# Side-chain swaps in a minibinder for molybdopterin synthase

The target is the catalytic subunit of a bacterial molybdopterin synthase.

Target sequence: MRPYHQNETGDVYQIVQDAIQLDKLARQVSQPEDGAIVTFAGIVRNNTQGRRTLYLEYEGYETMALRKMSEIGATIKQKWAVNQVGIVHRLGRLEIGETSVGIVITSAHRRIAFEACHFAIDTLKKIVPIWKKEFFEDGEVWIEGDFTQLPTS

Starting binder sequence: VSDRIFREPFGPETMTASAMKAQLDRARARARELLESGKMDPEFAEALLRELAEDERELRRQLR

Structure prediction before any mutation:
Amino acid sequence: MRPYHQNETGDVYQIVQDAIQLDKLARQVSQPEDGAIVTFAGIVRNNTQGRRTLYLEYEGYETMALRKMSEIGATIKQKWAVNQVGIVHRLGRLEIGETSVGIVITSAHRRIAFEACHFAIDTLKKIVPIWKKEFFEDGEVWIEGDFTQLPTS
Amino acid sequence: VSDRIFREPFGPETMTASAMKAQLDRARARARELLESGKMDPEFAEALLRELAEDERELRRQLR
């Protein structure tokens, strides 16, 4: 059981420089009335479009990123009867297999937790001012932010 | 008990004014760079730059 004073609203929004501890986040936001926990982990892959990736670097504007992540959580609670929301994003250099973003949704029942989690990651990629640089084995560097409302062509 | 709670999206006690300004300047420079290189949607860039300007005005108010 989580102490009452540890988290006044129970929701958690973080920007970190160190490894994301997603299972710790899940325990931190969980409540006794929860019957489901849904998590999402964005993990660094070893390739993009056939190029071998060496590592990523994430940068962002933390003040606005935290503001936008809390807005996502507030929207989720308006749309779904979930209990708690946790969102954490890591900045800096990430190696293959490391977690860049973690999302936790807790609720009495599983369906709404899945729906809310899906909304959270989709919206995060649209509105949170965090950019990645992808460094490839062949020397290419790509900078990506998902700032379009439409598929790129 | 000493864990930082991030439920407050913006607050001077979480970062120094100097650190906040440095992040704001870097974000503005990054947005312009991505826009000039065609890597950022112009509508998103405009919105981001507008919010950055609002944040800078707020930071200046807090320092006066």

All structures and binding effects here are computed rather than measured, and may be mistaken.

## 1. R7L + Q23H

Binder R7 has no steady target contact, while Q23, in helix 1, packs against and hydrogen-bonds to target E62. When R7L + Q23H is examined, predicted binding is diminished. The mutant cannot be placed reliably on the target, and neither swap can be blamed alone. The start remains the working design.

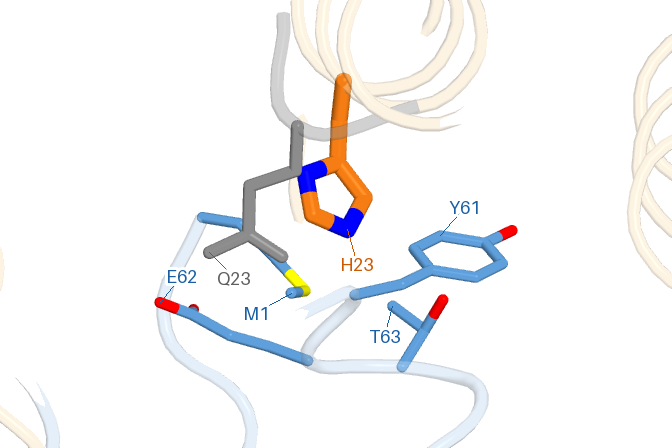
Q23H near target Y61, E62 and T63, with the old side chain gray, the new one orange and target residues blue. Dashes in these pictures mark polar contacts in a single prediction; the text follows the consensus of the predictions, so the two can differ.

## 2. R30E

Binder R30, in helix 1, forms a salt bridge with target E59 and rests against W131, near the like-charged K133. Under R30E, the interface is predicted to become weaker. No dependable pose emerges, but glutamate would plausibly repel E59.

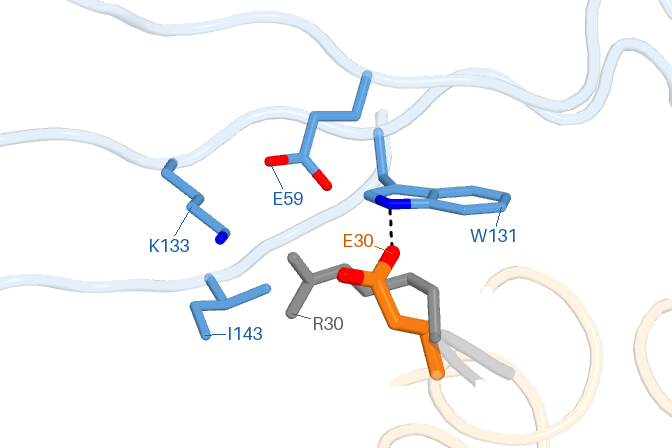
R30E beside target E59, W131 and K133.

## 3. D55W

Binder D55, in helix 2, hydrogen-bonds to target Y61 and pairs with R67. The change to tryptophan loosens the binder's predicted hold. The mutant's placement is uncertain, though a bulky, neutral ring cannot supply the salt bridge.

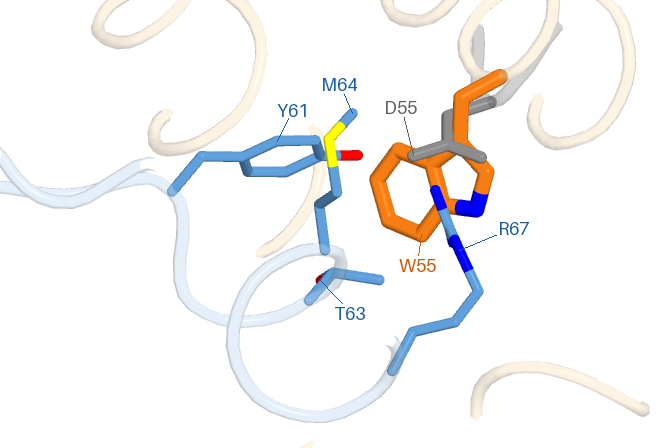
D55W laid onto the earlier pose, near target Y61 and R67.

## 4. Q23R + R30K

Binder Q23 contacts target E62, and binder R30 meets target E59 and W131. This double mutant is a predicted regression from the working design. It has no trustworthy pose, so contacts offer no explanation, but positive charge near these glutamates seems insufficient by itself.

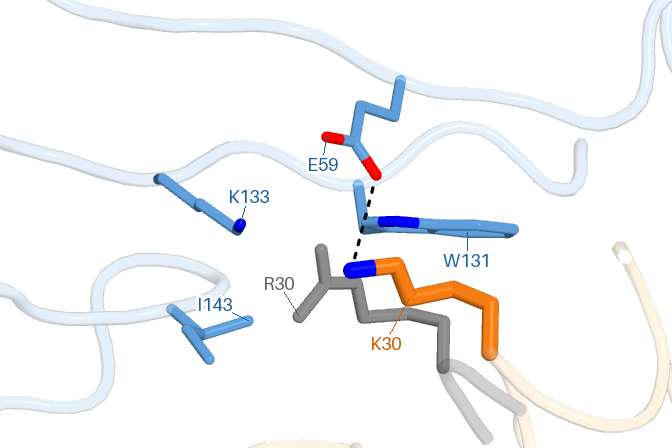
R30K beside target E59, W131 and K133.

## 5. E13H

Binder E13 sits in a loop without a lasting target contact. Predicted binding is enhanced by E13H, which enters the working design. Histidine packs against target Y4 and the pose shifts, bringing binder E8, F10 and M20 against target T63, R67 and Y61, respectively. The benefit may come from this broader resettling.

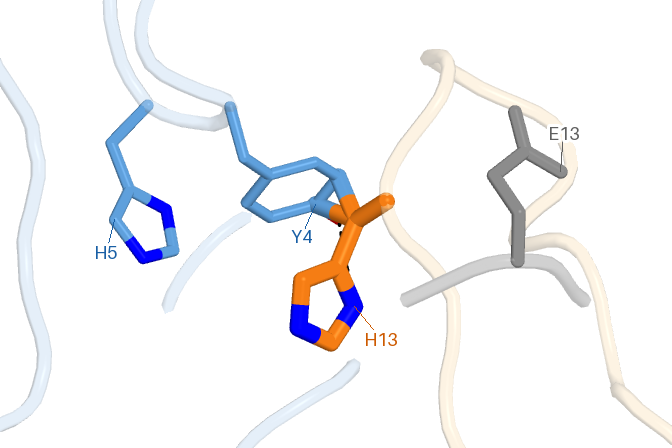
E13H near target Y4 and H5, with the old binder laid onto the new pose.

## 6. P12G

In the same loop, binder P12 leans on target Y4. Under P12G, the modelled interface becomes stronger, and the swap is kept. Glycine has no steady contact, but target Y61 gains packing from binder L48 and a hydrogen bond from the backbone of binder E51. A more flexible loop may let helix 2 settle better.

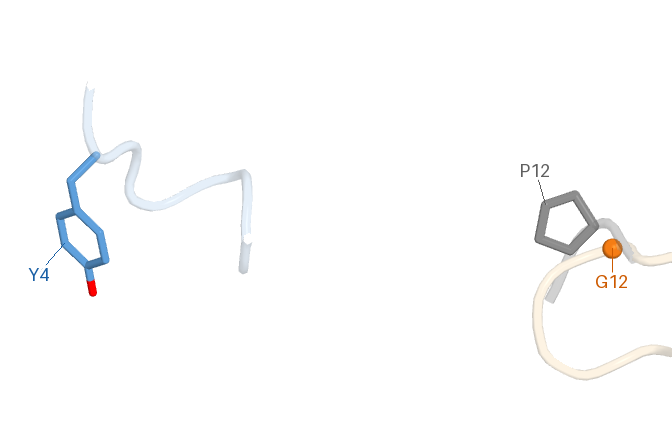
P12G beside target Y4.

## 7. E8D + G12L

Binder E8 touches target T63 and forms a salt bridge with R67, while binder G12 lacks a partner. Changing both tightens the predicted hold, and both swaps carry forward. D8 keeps the bridge, L12 packs against target H5, L66 and R67, and binder H13 gains a hydrogen bond to target T63. Added hydrophobic burial probably helps, although neither swap is tested alone.

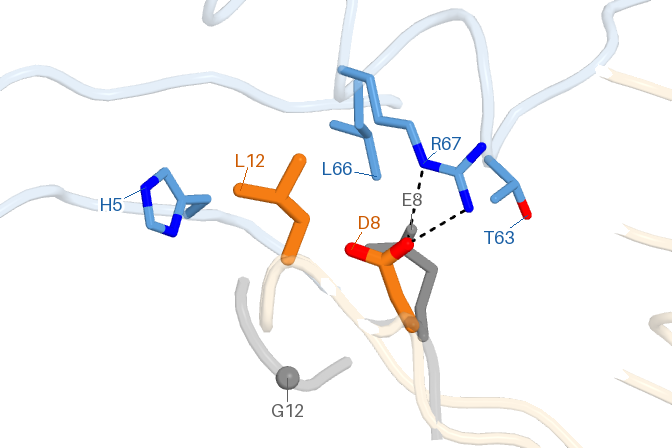
G12L and E8D near target H5, L66 and R67, with the old binder laid onto the new pose.

## 8. R30A + K39R

Binder R30 pairs with target E59 and lies against W131 and I143. Binder loop residue K39 hydrogen-bonds to the backbone of I143. The mutant is a large predicted regression from the working design. A30 retains only the W131 contact, while R39 keeps its bond and also reaches target Q149 and P151. The lost salt bridge is the likelier cause, though the effects are not separated.

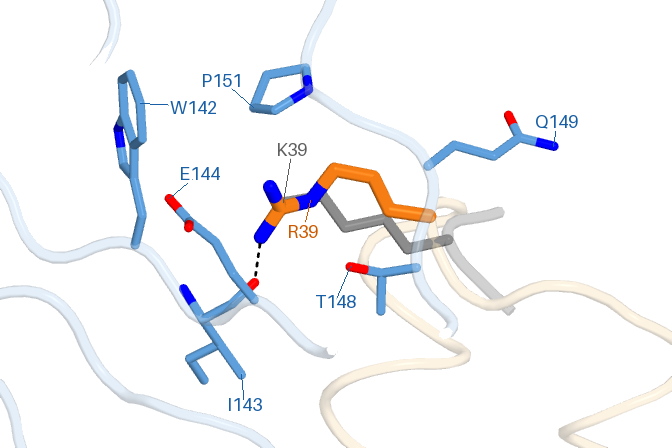
K39R near target I143, Q149 and P151.

## 9. D41T + F44I

Binder loop residue D41 grazes target F147 and T148, and binder F44, in helix 2, nestles against target I127, P129 and F147. Computed binding is diminished by D41T + F44I. T41 makes no steady contact, and I44 leaves I127 and P129 for the target stretch from F147 to L150. Isoleucine may fit the hydrophobic patch poorly, but T41 could also contribute.

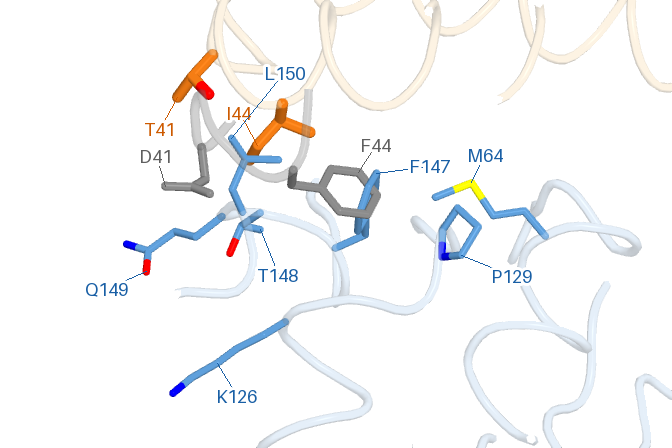
F44I and D41T near target P129, F147 and L150.

## 10. H13F

Binder H13 hydrogen-bonds to target T63 and packs against T63 and L66. Under H13F, the interface is expected to weaken. Phenylalanine preserves that packing but cannot form the bond, suggesting that histidine's polar nitrogens matter here.

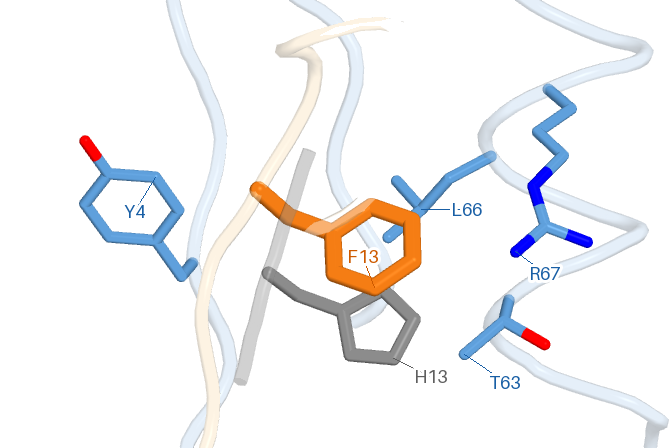
H13F beside target T63 and L66.

## 11. Q23K

Binder Q23 now packs against target Y61 and E62, and hydrogen-bonds to the E62 and T63 backbone and the T63 side chain. The change to lysine makes the predicted hold far looser. K23 only brushes E62. An amide both donates and accepts hydrogen bonds, whereas lysine only donates, which probably leaves this network unsatisfied.

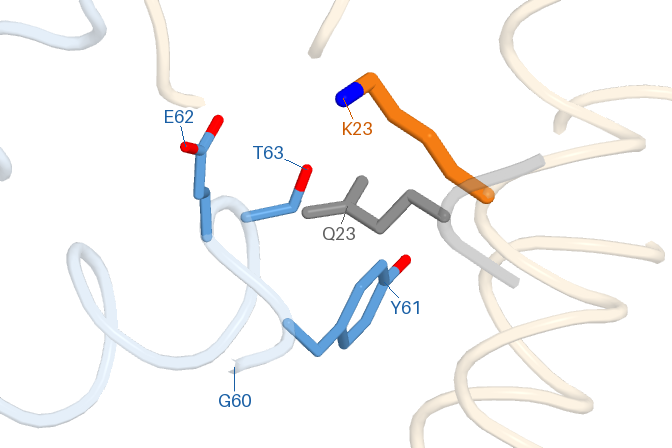
Q23K near target Y61, E62 and T63.

## 12. R26M

Binder R26, in helix 1, has no persistent target contact. R26M is a large computed step back from the working design. Methionine packs against target E59, G60 and W131, yet binder H13 and Q23 lose their hydrogen bonds to target T63. The new packing appears to come at the expense of more valuable polar contacts.

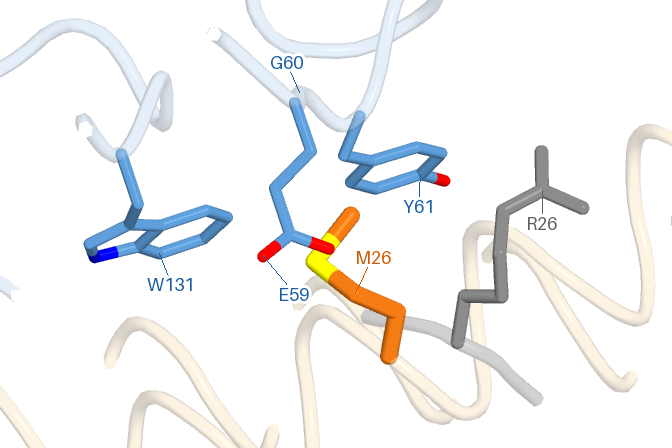
R26M beside target E59, G60 and W131.

## 13. F44V

Binder F44 spans target I127, P129 and F147. When F44V is examined, predicted binding is greatly diminished. Valine touches target F147, T148 and L150 but, like isoleucine, loses I127 and P129. In both mutants, binder L48 and the E51 backbone also lose contacts with target Y61. Smaller, branched side chains seem unable to seat helix 2 as the ring does.

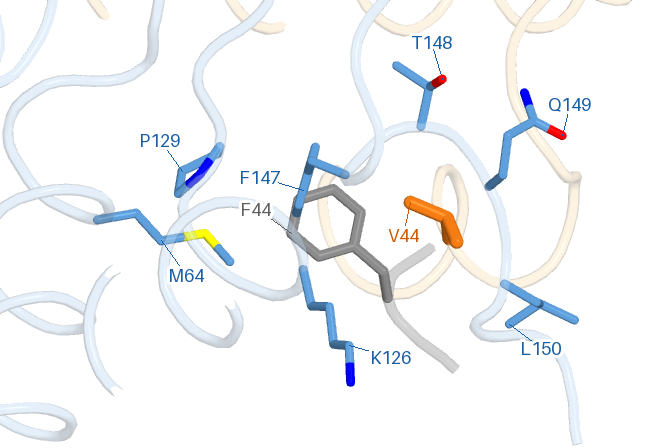
F44V near target P129, F147 and L150.

## 14. F10N + A27V

Binder loop residue F10 touches target R67, and binder A27, in helix 1, touches target Y61. Under F10N + A27V, the predicted interface becomes stronger, and both swaps join the working design. N10 has no steady contact, while V27 stays against Y61. New hydrogen bonds link binder R26 to the target G60 backbone, and the binder L52 backbone to Y61. Valine may fill the space beside the tyrosine better, but the credit belongs to the pair.

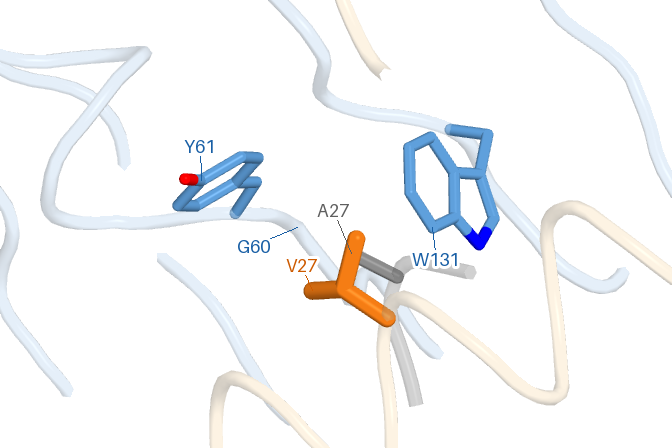
A27V near target G60, Y61 and W131.

## 15. D55S

Binder D55 still hydrogen-bonds to target Y61 and pairs with R67. The change to serine loosens the modelled hold. S55 keeps a bond to Y61 but loses the salt bridge, and binder Q23 loses its bonds to target T63. A hydrogen bond without the charge is apparently not enough.

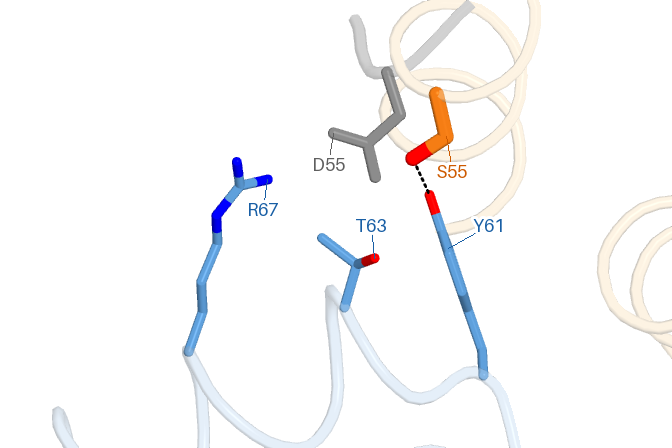
D55S beside target Y61, T63 and R67.

## 16. K39L + D55E

Binder K39 now only skims target T148, while binder D55 engages target Y61 and R67. The mutant is predicted to fall far behind the working design. L39 scarcely reaches target I143. E55 keeps the salt bridge but loses the Y61 bond, and binder E51 loses its bond to Y61 and its bridge to R67. Glutamate may be too long here, although K39L could share the blame.

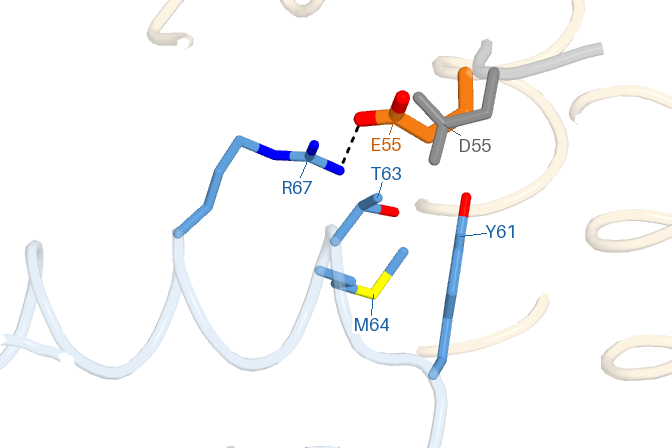
D55E beside target Y61, M64 and R67.

## What the target wants from a binder

The best design is mutant 14, which carries E8D + F10N + P12L + E13H + A27V and ranks far above the start in predicted binding.

Final binder sequence: VSDRIFRDPNGLHTMTASAMKAQLDRVRARARELLESGKMDPEFAEALLRELAEDERELRRQLR

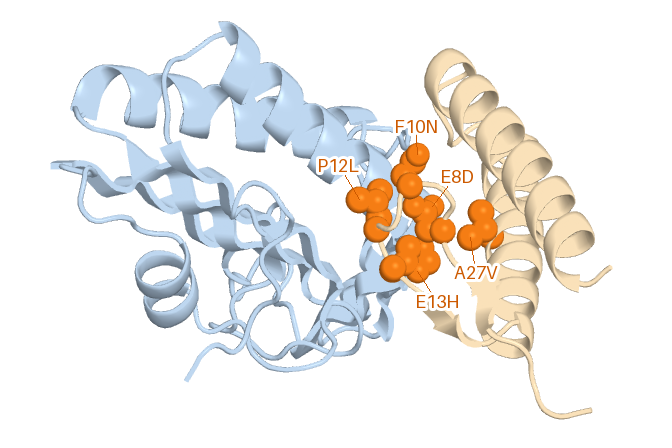
The final complex, with the target pale blue, the binder pale orange and side chains that differ from the start as orange spheres.

The predictions favor a binder that surrounds target Y61 with aliphatic side chains, here L24, V27, L48 and L52, and that lays the aromatic ring of F44 across target I127, P129 and F147. Around this packing, they favor specific polar groups on the binder: glutamine at 23 and histidine at 13 to bond with target T63, arginine at 30 for target E59, and a short acid at 55 for both Y61 and R67. Binder D8 and E51 also pair with target R67, and binder L12 adds packing beside target L66.

They disfavor smaller branched residues at binder position 44, lysine at 23, a nonpolar ring at 13, methionine at 26, and loss of the existing charge at 30 or 55. Extra contacts tend not to pay when they come with the loss of hydrogen bonds to target Y61 or T63.